# Designing a minibinder for a NIPSNAP family protein

The binder covers a strand of a NIPSNAP family protein from a Eubacteriaceae bacterium, together with the helical surface beside it. The strand offers backbone hydrogen bonds, and several lysines lie on and around it.

Target sequence: MVYEMRIYHIAAGKRKELENRFQNVTFSLLEKHGIEVCDYWLDEEGKTLCYICRFGDSAMRNGQWEAFKTDPEWKAAKAKSEEKGALVDKIESYVVMRPDYIRPLWKE

Starting binder, 89 residues: SPLTPEDEELRRELLEAIERLEEAGEPAYYDLAEGVSVRIVIDDDGDFPVYVDTKRGPYTIETESRRVLIRAVIEVRREGKERAARERR

Predicted starting complex, target first:
Amino acid sequence: MVYEMRIYHIAAGKRKELENRFQNVTFSLLEKHGIEVCDYWLDEEGKTLCYICRFGDSAMRNGQWEAFKTDPEWKAAKAKSEEKGALVDKIESYVVMRPDYIRPLWKE
Amino acid sequence: SPLTPEDEELRRELLEAIERLEEAGEPAYYDLAEGVSVRIVIDDDGDFPVYVDTKRGPYTIETESRRVLIRAVIEVRREGKERAARERR
């Protein structure tokens, strides 16, 4: 298992547009391409959005992201939502590992 | 935060590197601080993935903005130099 933590730095005033794109398009396309989102959070000020996703291995991660990024449905949604400017200033991505002794400390 | 003369030099280098990335797809490599380096590429969508290697582990910064790219790399160097200075104390 390979885990990835993604941190989106939301462009000023674009929180709702970004949330709407995630809710209406992005989560469905992540599922379509087998990218399993484990957890998802927004900070209280609405400036930062983060989630953790997982993959079977590094080769799968690379291939699944490439398939997602080149999906015409994704490209169309990104272009439409960003007609008045990018929704995200930058994304930071960290490949992380869950130690074998770690279990989620909170219930579903 | 204002740019120092050192930051302005890096900014100039990055602007030139961005031109080469866009014209020829030539990756740019920088040793920014002790144990901190970056590789900057351009992808098929015209975005600039920045692969950062640090002593605390690697991470990636993705942006489509030249301005954000330049600022992010400068900040990576500033943080790297601050950490190195603290470790020497």
């Amino acid at each position: 298992m390979v885990y990835e933590m993604r941190i989106y730095h939301i462009a000023a005033g674009k929180r709702k547009e970004l949330e709407n794109r995630f809710q209406n398009v992005t989560f469905s396309l992540l599922e379509k391409h087998g990218i399993e989102v484990c957890d998802y959070w927004l900070d209280e000020e609405g400036k930062t959005l983060c989630y953790i996703c997982r993959f079977g291995d590094s080769a799968m991660r690379n291939g699944q992201w490439e398939a997602f990024k080149t999906d015409p449905e994704w490209k169309a949604a990104k272009a439409k939502s960003e007609e008045k400017g990018a929704l995200v200033d930058k994304i930071e991505s960290y490949v992380v590992m869950r130690p074998d002794y770690i279990r989620p400390l909170w219930k579903e | 935060s204002p740019l120092t003369p050192e930051d302005e030099e890096l900014r100039r280098e990055l602007l030139e590197a961005i031109e080469r990335l866009e014209e020829a797809g030539e990756p740019a490599y920088y040793d920014l601080a002790e144990g901190v380096s970056v590789r900057i590429v351009i992808d098929d969508d015209g975005d600039f993935p920045v692969y950062v290697d640090t002593k605390r582990g690697p991470y990636t910064i993705e942006t489509e903005s030249r301005r954000v790219l330049i600022r992010a790399v400068i900040e990576v160097r500033r943080e790297g130099k601050e950490r190195a200075a603290r470790e020497r104390r």

The binder's fourth strand runs along target residues D89 to Y94, and its second helix lies over target K90. All structures and effects on binding described here come from a prediction model, not from experiments. Each candidate is made from, and compared with, the best design so far, called the reference.

## 1. R77->Q

Binder R77, in the second helix, has no lasting contact with the target. The candidate is neither a better nor a poorer predicted binder, so the starting design remains the reference. Glutamine also stays out of the interface, which probably explains the tie.

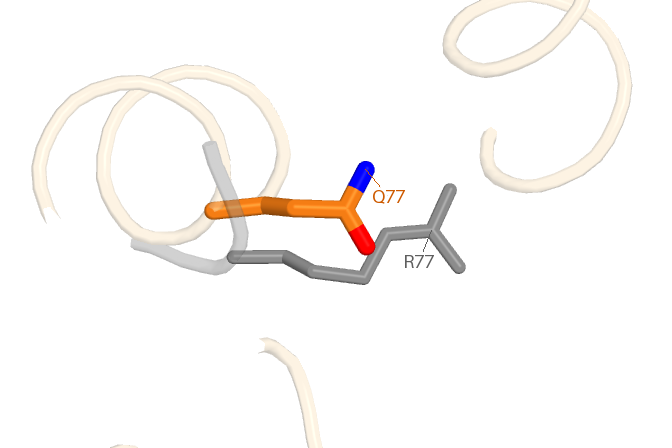
R77->Q, old side chain in gray and new in orange, with no target residue (blue in other close-ups) near enough to draw. Each close-up shows one of several predicted models, with close polar atoms joined by dashes; the discussion ignores those that don't recur across predictions.

## 2. A72->I

In the same helix, binder A72 only grazes target K90. Isoleucine makes a better predicted binder, which becomes the reference. It rests against that lysine, plausibly covering the hydrocarbon stem that alanine can hardly reach. Elsewhere, binder D45 and D47 gain salt bridges to target K78, and binder I61 meets target E92.

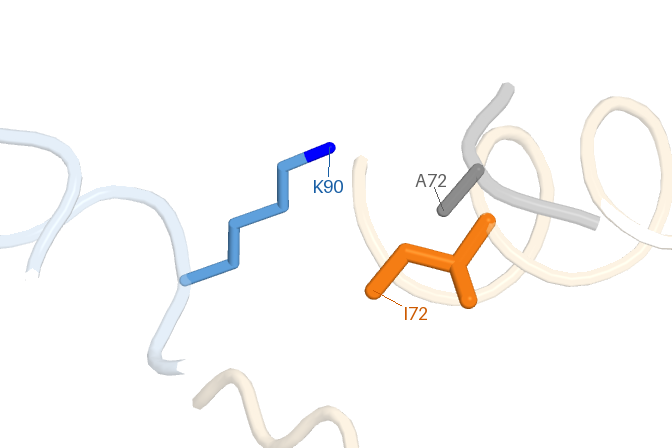
A72->I beside target K90.

## 3. P49->I/V68->N

Binder P49, in the third strand, makes no regular target contact, while V68, in the second helix, brushes target D89 and K90. This candidate is a better predicted binder, and both mutations are kept. Binder N68 hydrogen-bonds to the backbone of target D89, I49 lightly touches target K69, and D45 gains a salt bridge to target K75. The new hydrogen bond may help, as may removing proline from a strand, but the effects cannot be separated.

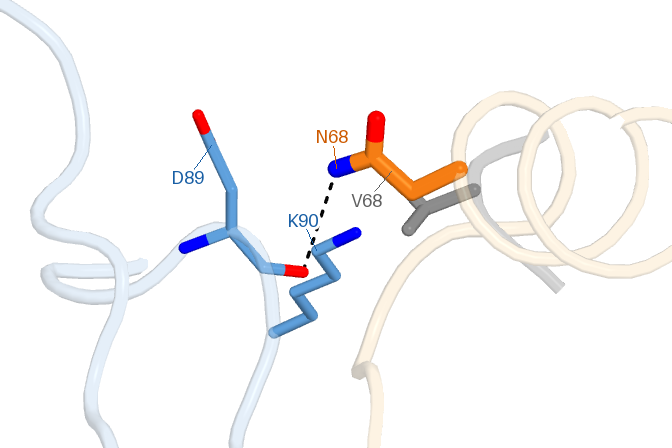
V68->N with target D89 and K90.

## 4. D43->E

Binder D43, in the second strand, just reaches target K69. Lengthening it gives an equivalent predicted binder, and the reference stands. Glutamate forms a salt bridge with that lysine, but binder D45 loses its bridge to target K75, so the changes may cancel.

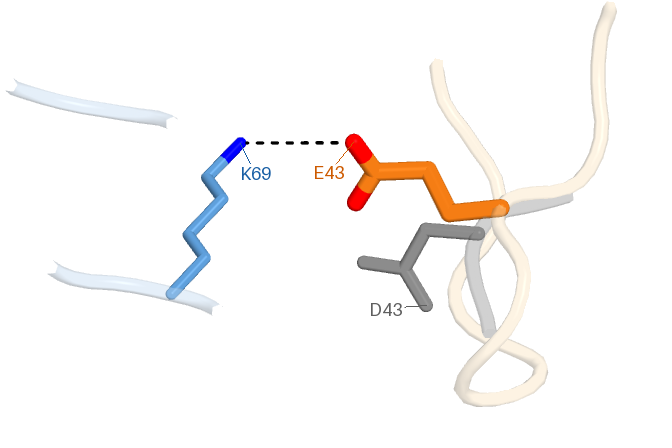
D43->E beside target K69.

## 5. I61->L/N68->H

Binder I61, in the fourth strand, lies against target K90, and N68 bonds to the backbone of target D89. The result is a poorer predicted binder and is dropped. Leucine contacts target E92 instead, histidine touches target D89 without the hydrogen bond, and the bridge to target K75 disappears. The missing hydrogen bond is a plausible cause, though neither mutation is tested alone.

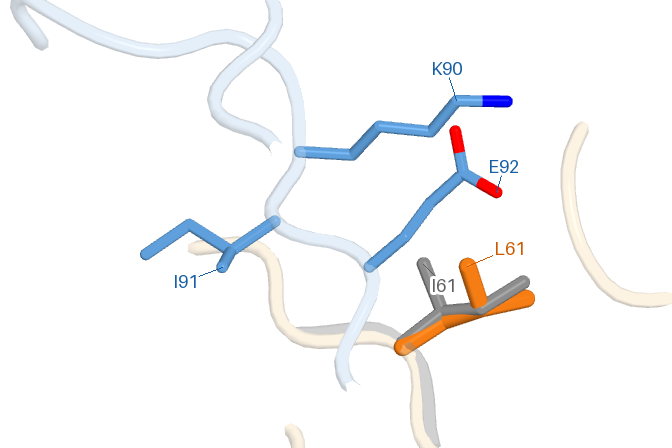
I61->L with target K90, I91 and E92.

## 6. I49->W

Binder I49 makes glancing contact with target K69. With tryptophan, the design is a comparable predicted binder, so isoleucine stays. The large ring settles against the lysine, which loses its salt bridge to binder E62. Extra contact here apparently brings no net benefit.

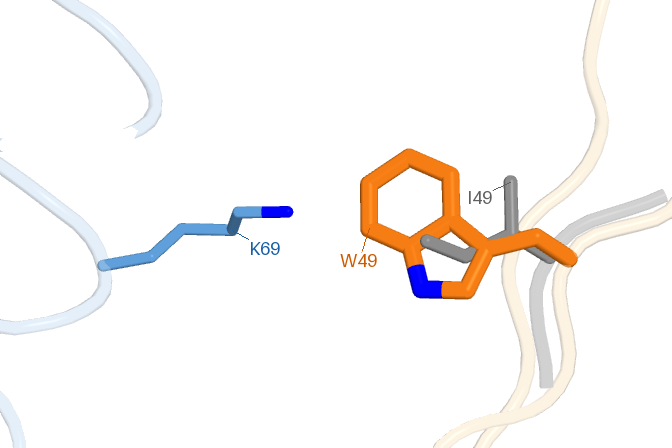
I49->W beside target K69.

## 7. T60->H/E62->W

Binder T60 and E62 pair through their backbones with target S93 and I91, respectively, and E62 also forms a salt bridge with target K69. Replacing both yields a poorer predicted binder, which is set aside. The backbone pairing survives, but that bridge goes, as do those to target K75 and K78. Bulky rings on the pairing strand may disturb the fit nearby.

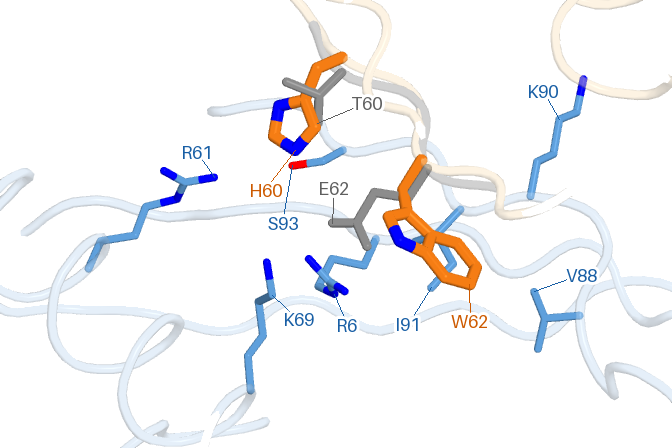
T60->H/E62->W among target residues including R6, K69, I91 and S93.

## 8. E62->K/E75->V

Binder E62 engages target K69 and I91, while E75, in the second helix, skims target K90. The candidate is a far poorer predicted binder and is discarded. Lysine keeps the backbone pairing, and valine makes no lasting contact. Binder D43 takes over the bridge to target K69, but those to target K75 and K78 vanish. Placing a positive charge near target R6 and K69 probably contributes.

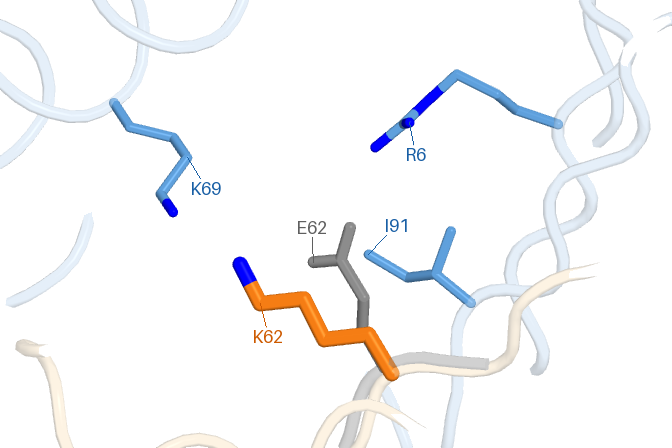
E62->K with target R6, K69 and I91.

## 9. D43->E/S65->T

Binder D43 scarcely contacts target K69, and the loop residue S65 has no consistent target partner. Together the mutations make a better predicted binder, the new reference. Salt bridges form from binder E43, E62 and E75 to target K69, R6 and K90, respectively, while the one to target K75 is lost. Since D43->E alone is neutral, threonine seems to matter, by itself or with the glutamate. It makes no steady contact, so how it helps is unclear.

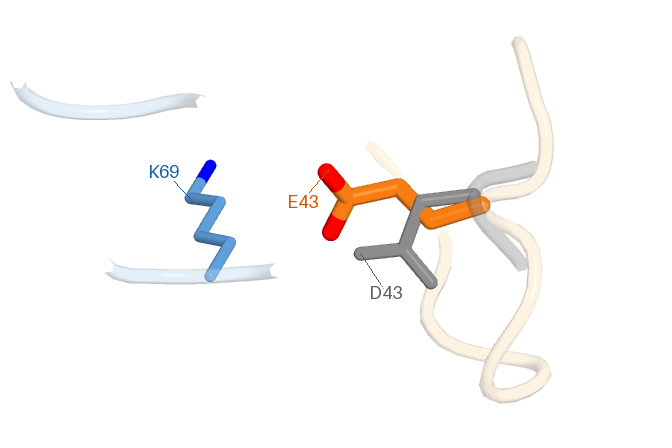
D43->E with target K69.

## 10. E64->F/I72->S

The binder's loop residue E64 touches target A86 and lies near the like-charged target E82, while binder I72 covers target K90. This pair of mutations gives a poorer predicted binder and is not retained. Phenylalanine meets target V88, D89 and I91, serine hardly reaches the lysine, and binder N68 loses its hydrogen bond. Either reduced packing at the helix or a rearranged loop could be responsible.

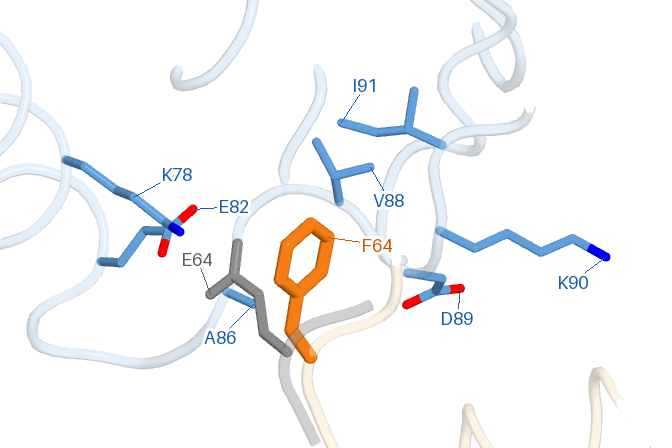
E64->F among target residues including E82, V88, D89 and I91.

## 11. D45->E/T60->R

Binder D45 bridges from a loop to target K78, and T60 pairs with target S93. The reference holds, because the candidate is a poorer predicted binder. Glutamate switches to target K75. Arginine preserves the backbone pairing but sits close to target R61 and K69, so charge repulsion may add to any cost of the switch.

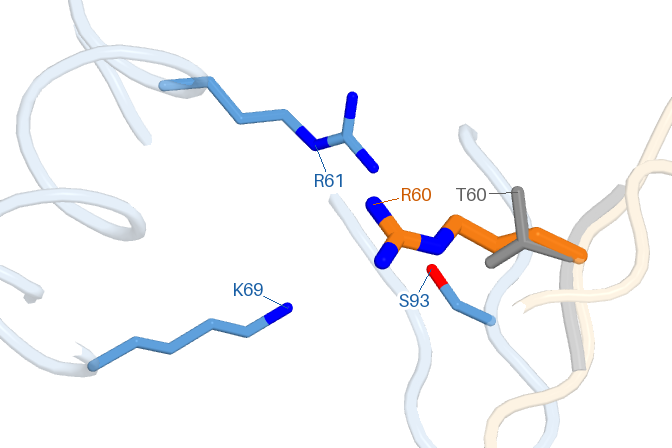
T60->R with target R61, K69 and S93.

## 12. Y59->V/T60->Y

Binder Y59 leans on target Y94, next to the pairing of binder T60 with target S93. The design is a poorer predicted binder, and neither mutation is kept. Yet valine gains a backbone hydrogen bond to target S93 and touches target V95, while the new tyrosine hydrogen-bonds to target E4 and R6. Losing the aromatic contact at position 59, or adding bulk at 60, may outweigh these gains.

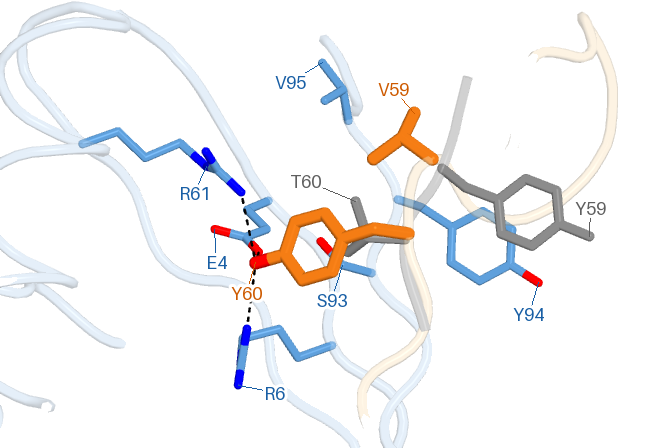
Y59->V/T60->Y among target residues including E4, R6, S93, Y94 and V95.

## 13. E62->D/E64->L

Binder E62 bridges to target R6 and K69, and E64 sits against target A86. A far poorer predicted binder results, leaving the reference in place. Aspartate keeps the backbone pairing and the bridge to target K69 only, while leucine turns to target K90. Binder T63 loses its hydrogen bond to the backbone of target D89, and binder E75 its salt bridge. A shorter acid and a hydrophobic loop residue may together distort the end of the strand.

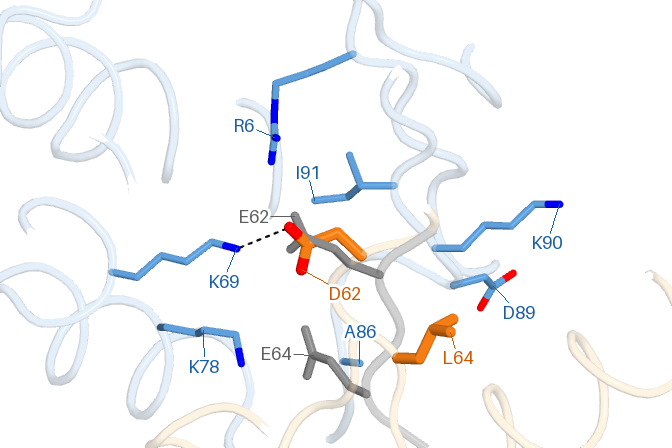
E62->D/E64->L among target residues including R6, K69, D89 and K90.

## 14. P27->D/E64->F

Binder P27 is a loop residue without a regular target contact, and E64 adjoins target A86 and E82. The candidate is a poorer predicted binder and goes no further. Aspartate stays out of the interface. Phenylalanine lies against target A86, V88 and I91, but binder N68 loses its hydrogen bond and E75 its salt bridge. The resemblance to candidate 10 points toward phenylalanine, although removing proline could also matter.

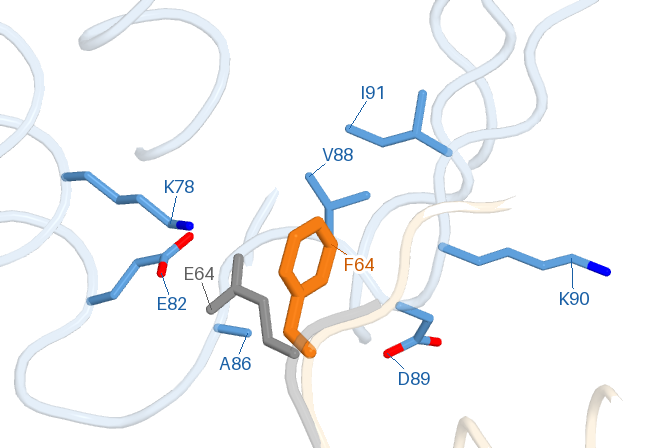
E64->F among target residues including A86, V88 and I91.

## 15. Y59->F/E75->D

Binder Y59 contacts target Y94, and E75 forms a salt bridge with target K90. As a predicted binder, the candidate is level with the reference, which is retained. Phenylalanine preserves the aromatic contact, whereas aspartate falls short of the lysine. Both the hydroxyl and this bridge therefore appear dispensable.

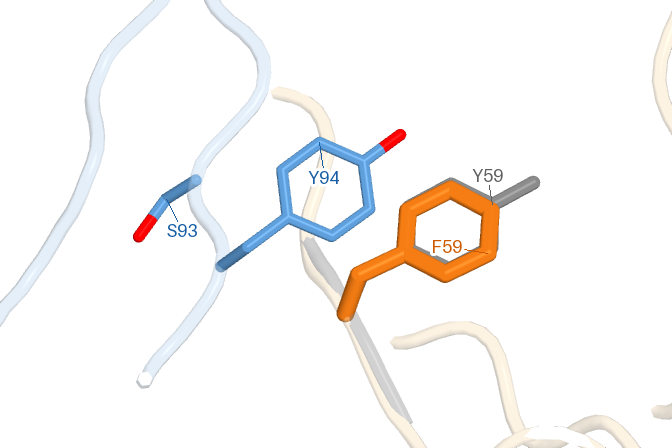
Y59->F with target S93 and Y94.

## 16. E43->L/I61->L

Binder E43 bridges to target K69, and I61 rests on target K90. Two leucines make a similar predicted binder, and the reference is unchanged. The bridges from binder positions 43 and 75 disappear, while L61 touches both target K90 and E92. Leucine seems tolerable at 61, hinting that histidine is the costlier mutation in candidate 5.

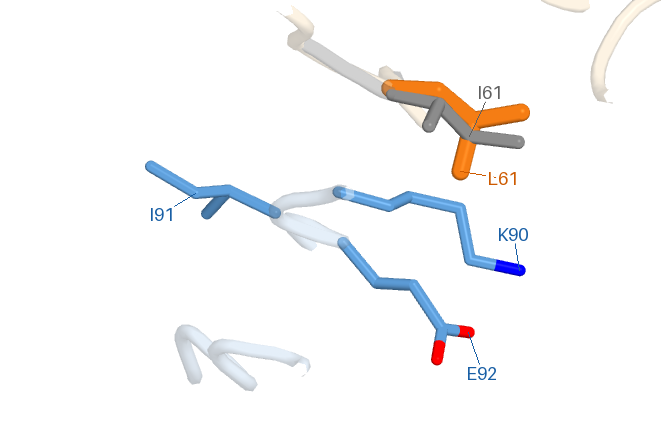
I61->L with target K90, I91 and E92.

## 17. E62->Q

Binder E62 forms salt bridges with target R6 and K69 and pairs with the backbone of target I91. Its neutral counterpart gives about as good a predicted binder and is not adopted. Glutamine loses the bridges but keeps the pairing and lies against target I91. Size and shape may thus matter more here than negative charge.

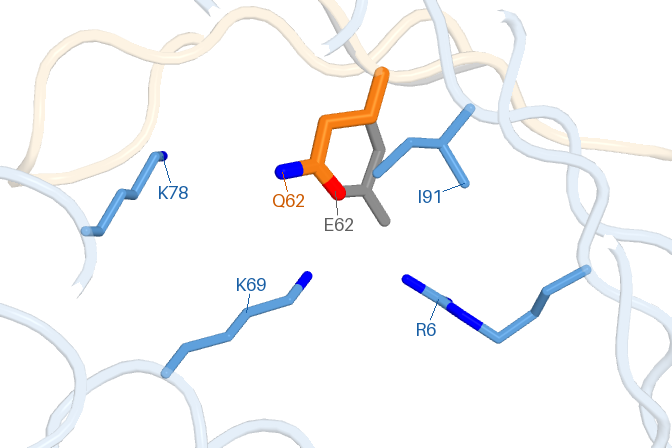
E62->Q with target R6, K69, K78 and I91.

## The final design and what the target wants

The best design is candidate 9, a far better predicted binder than the start, with a confidently modelled interface. It carries D43->E/P49->I/S65->T/V68->N/A72->I.

Final sequence: SPLTPEDEELRRELLEAIERLEEAGEPAYYDLAEGVSVRIVIEDDGDFIVYVDTKRGPYTIETETRRNLIRIVIEVRREGKERAARERR

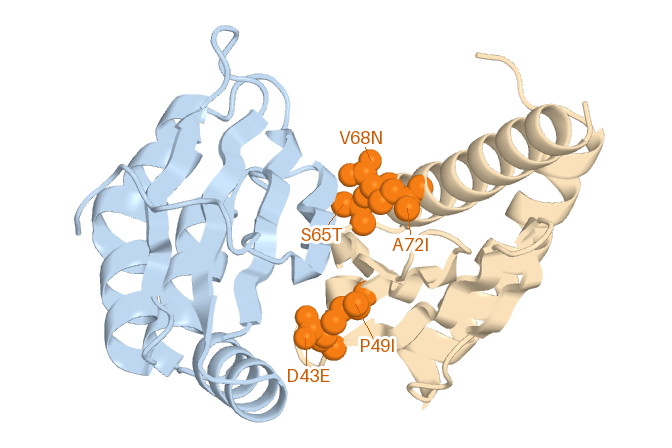
The final complex, with the target pale blue, the binder pale orange and side chains that differ from the start as orange spheres.

The predictions favor a binder strand whose positions 60 and 62 pair with target S93 and I91, while binder T63 bonds to the backbone of target D89. Along this strand, they suggest an aromatic ring at 59 against target Y94, a compact threonine at 60, isoleucine or leucine at 61, and glutamate or glutamine at 62.

In the binder's second helix, isoleucine at 72 against target K90 is the clearest single gain. Asparagine at 68, bonding to target D89, is favored in combination with isoleucine at 49, as is threonine at 65 with glutamate at 43. Acids at binder positions 43, 45, 47 and 75 complement the target's lysines, although the bridges from 43 and 75 seem expendable.

The predictions disfavor designs with large side chains at 60, hydrophobic ones at 64, or lysine, tryptophan or aspartate at 62. Each of these warnings rests on paired mutations, so the share owed to any single residue remains uncertain.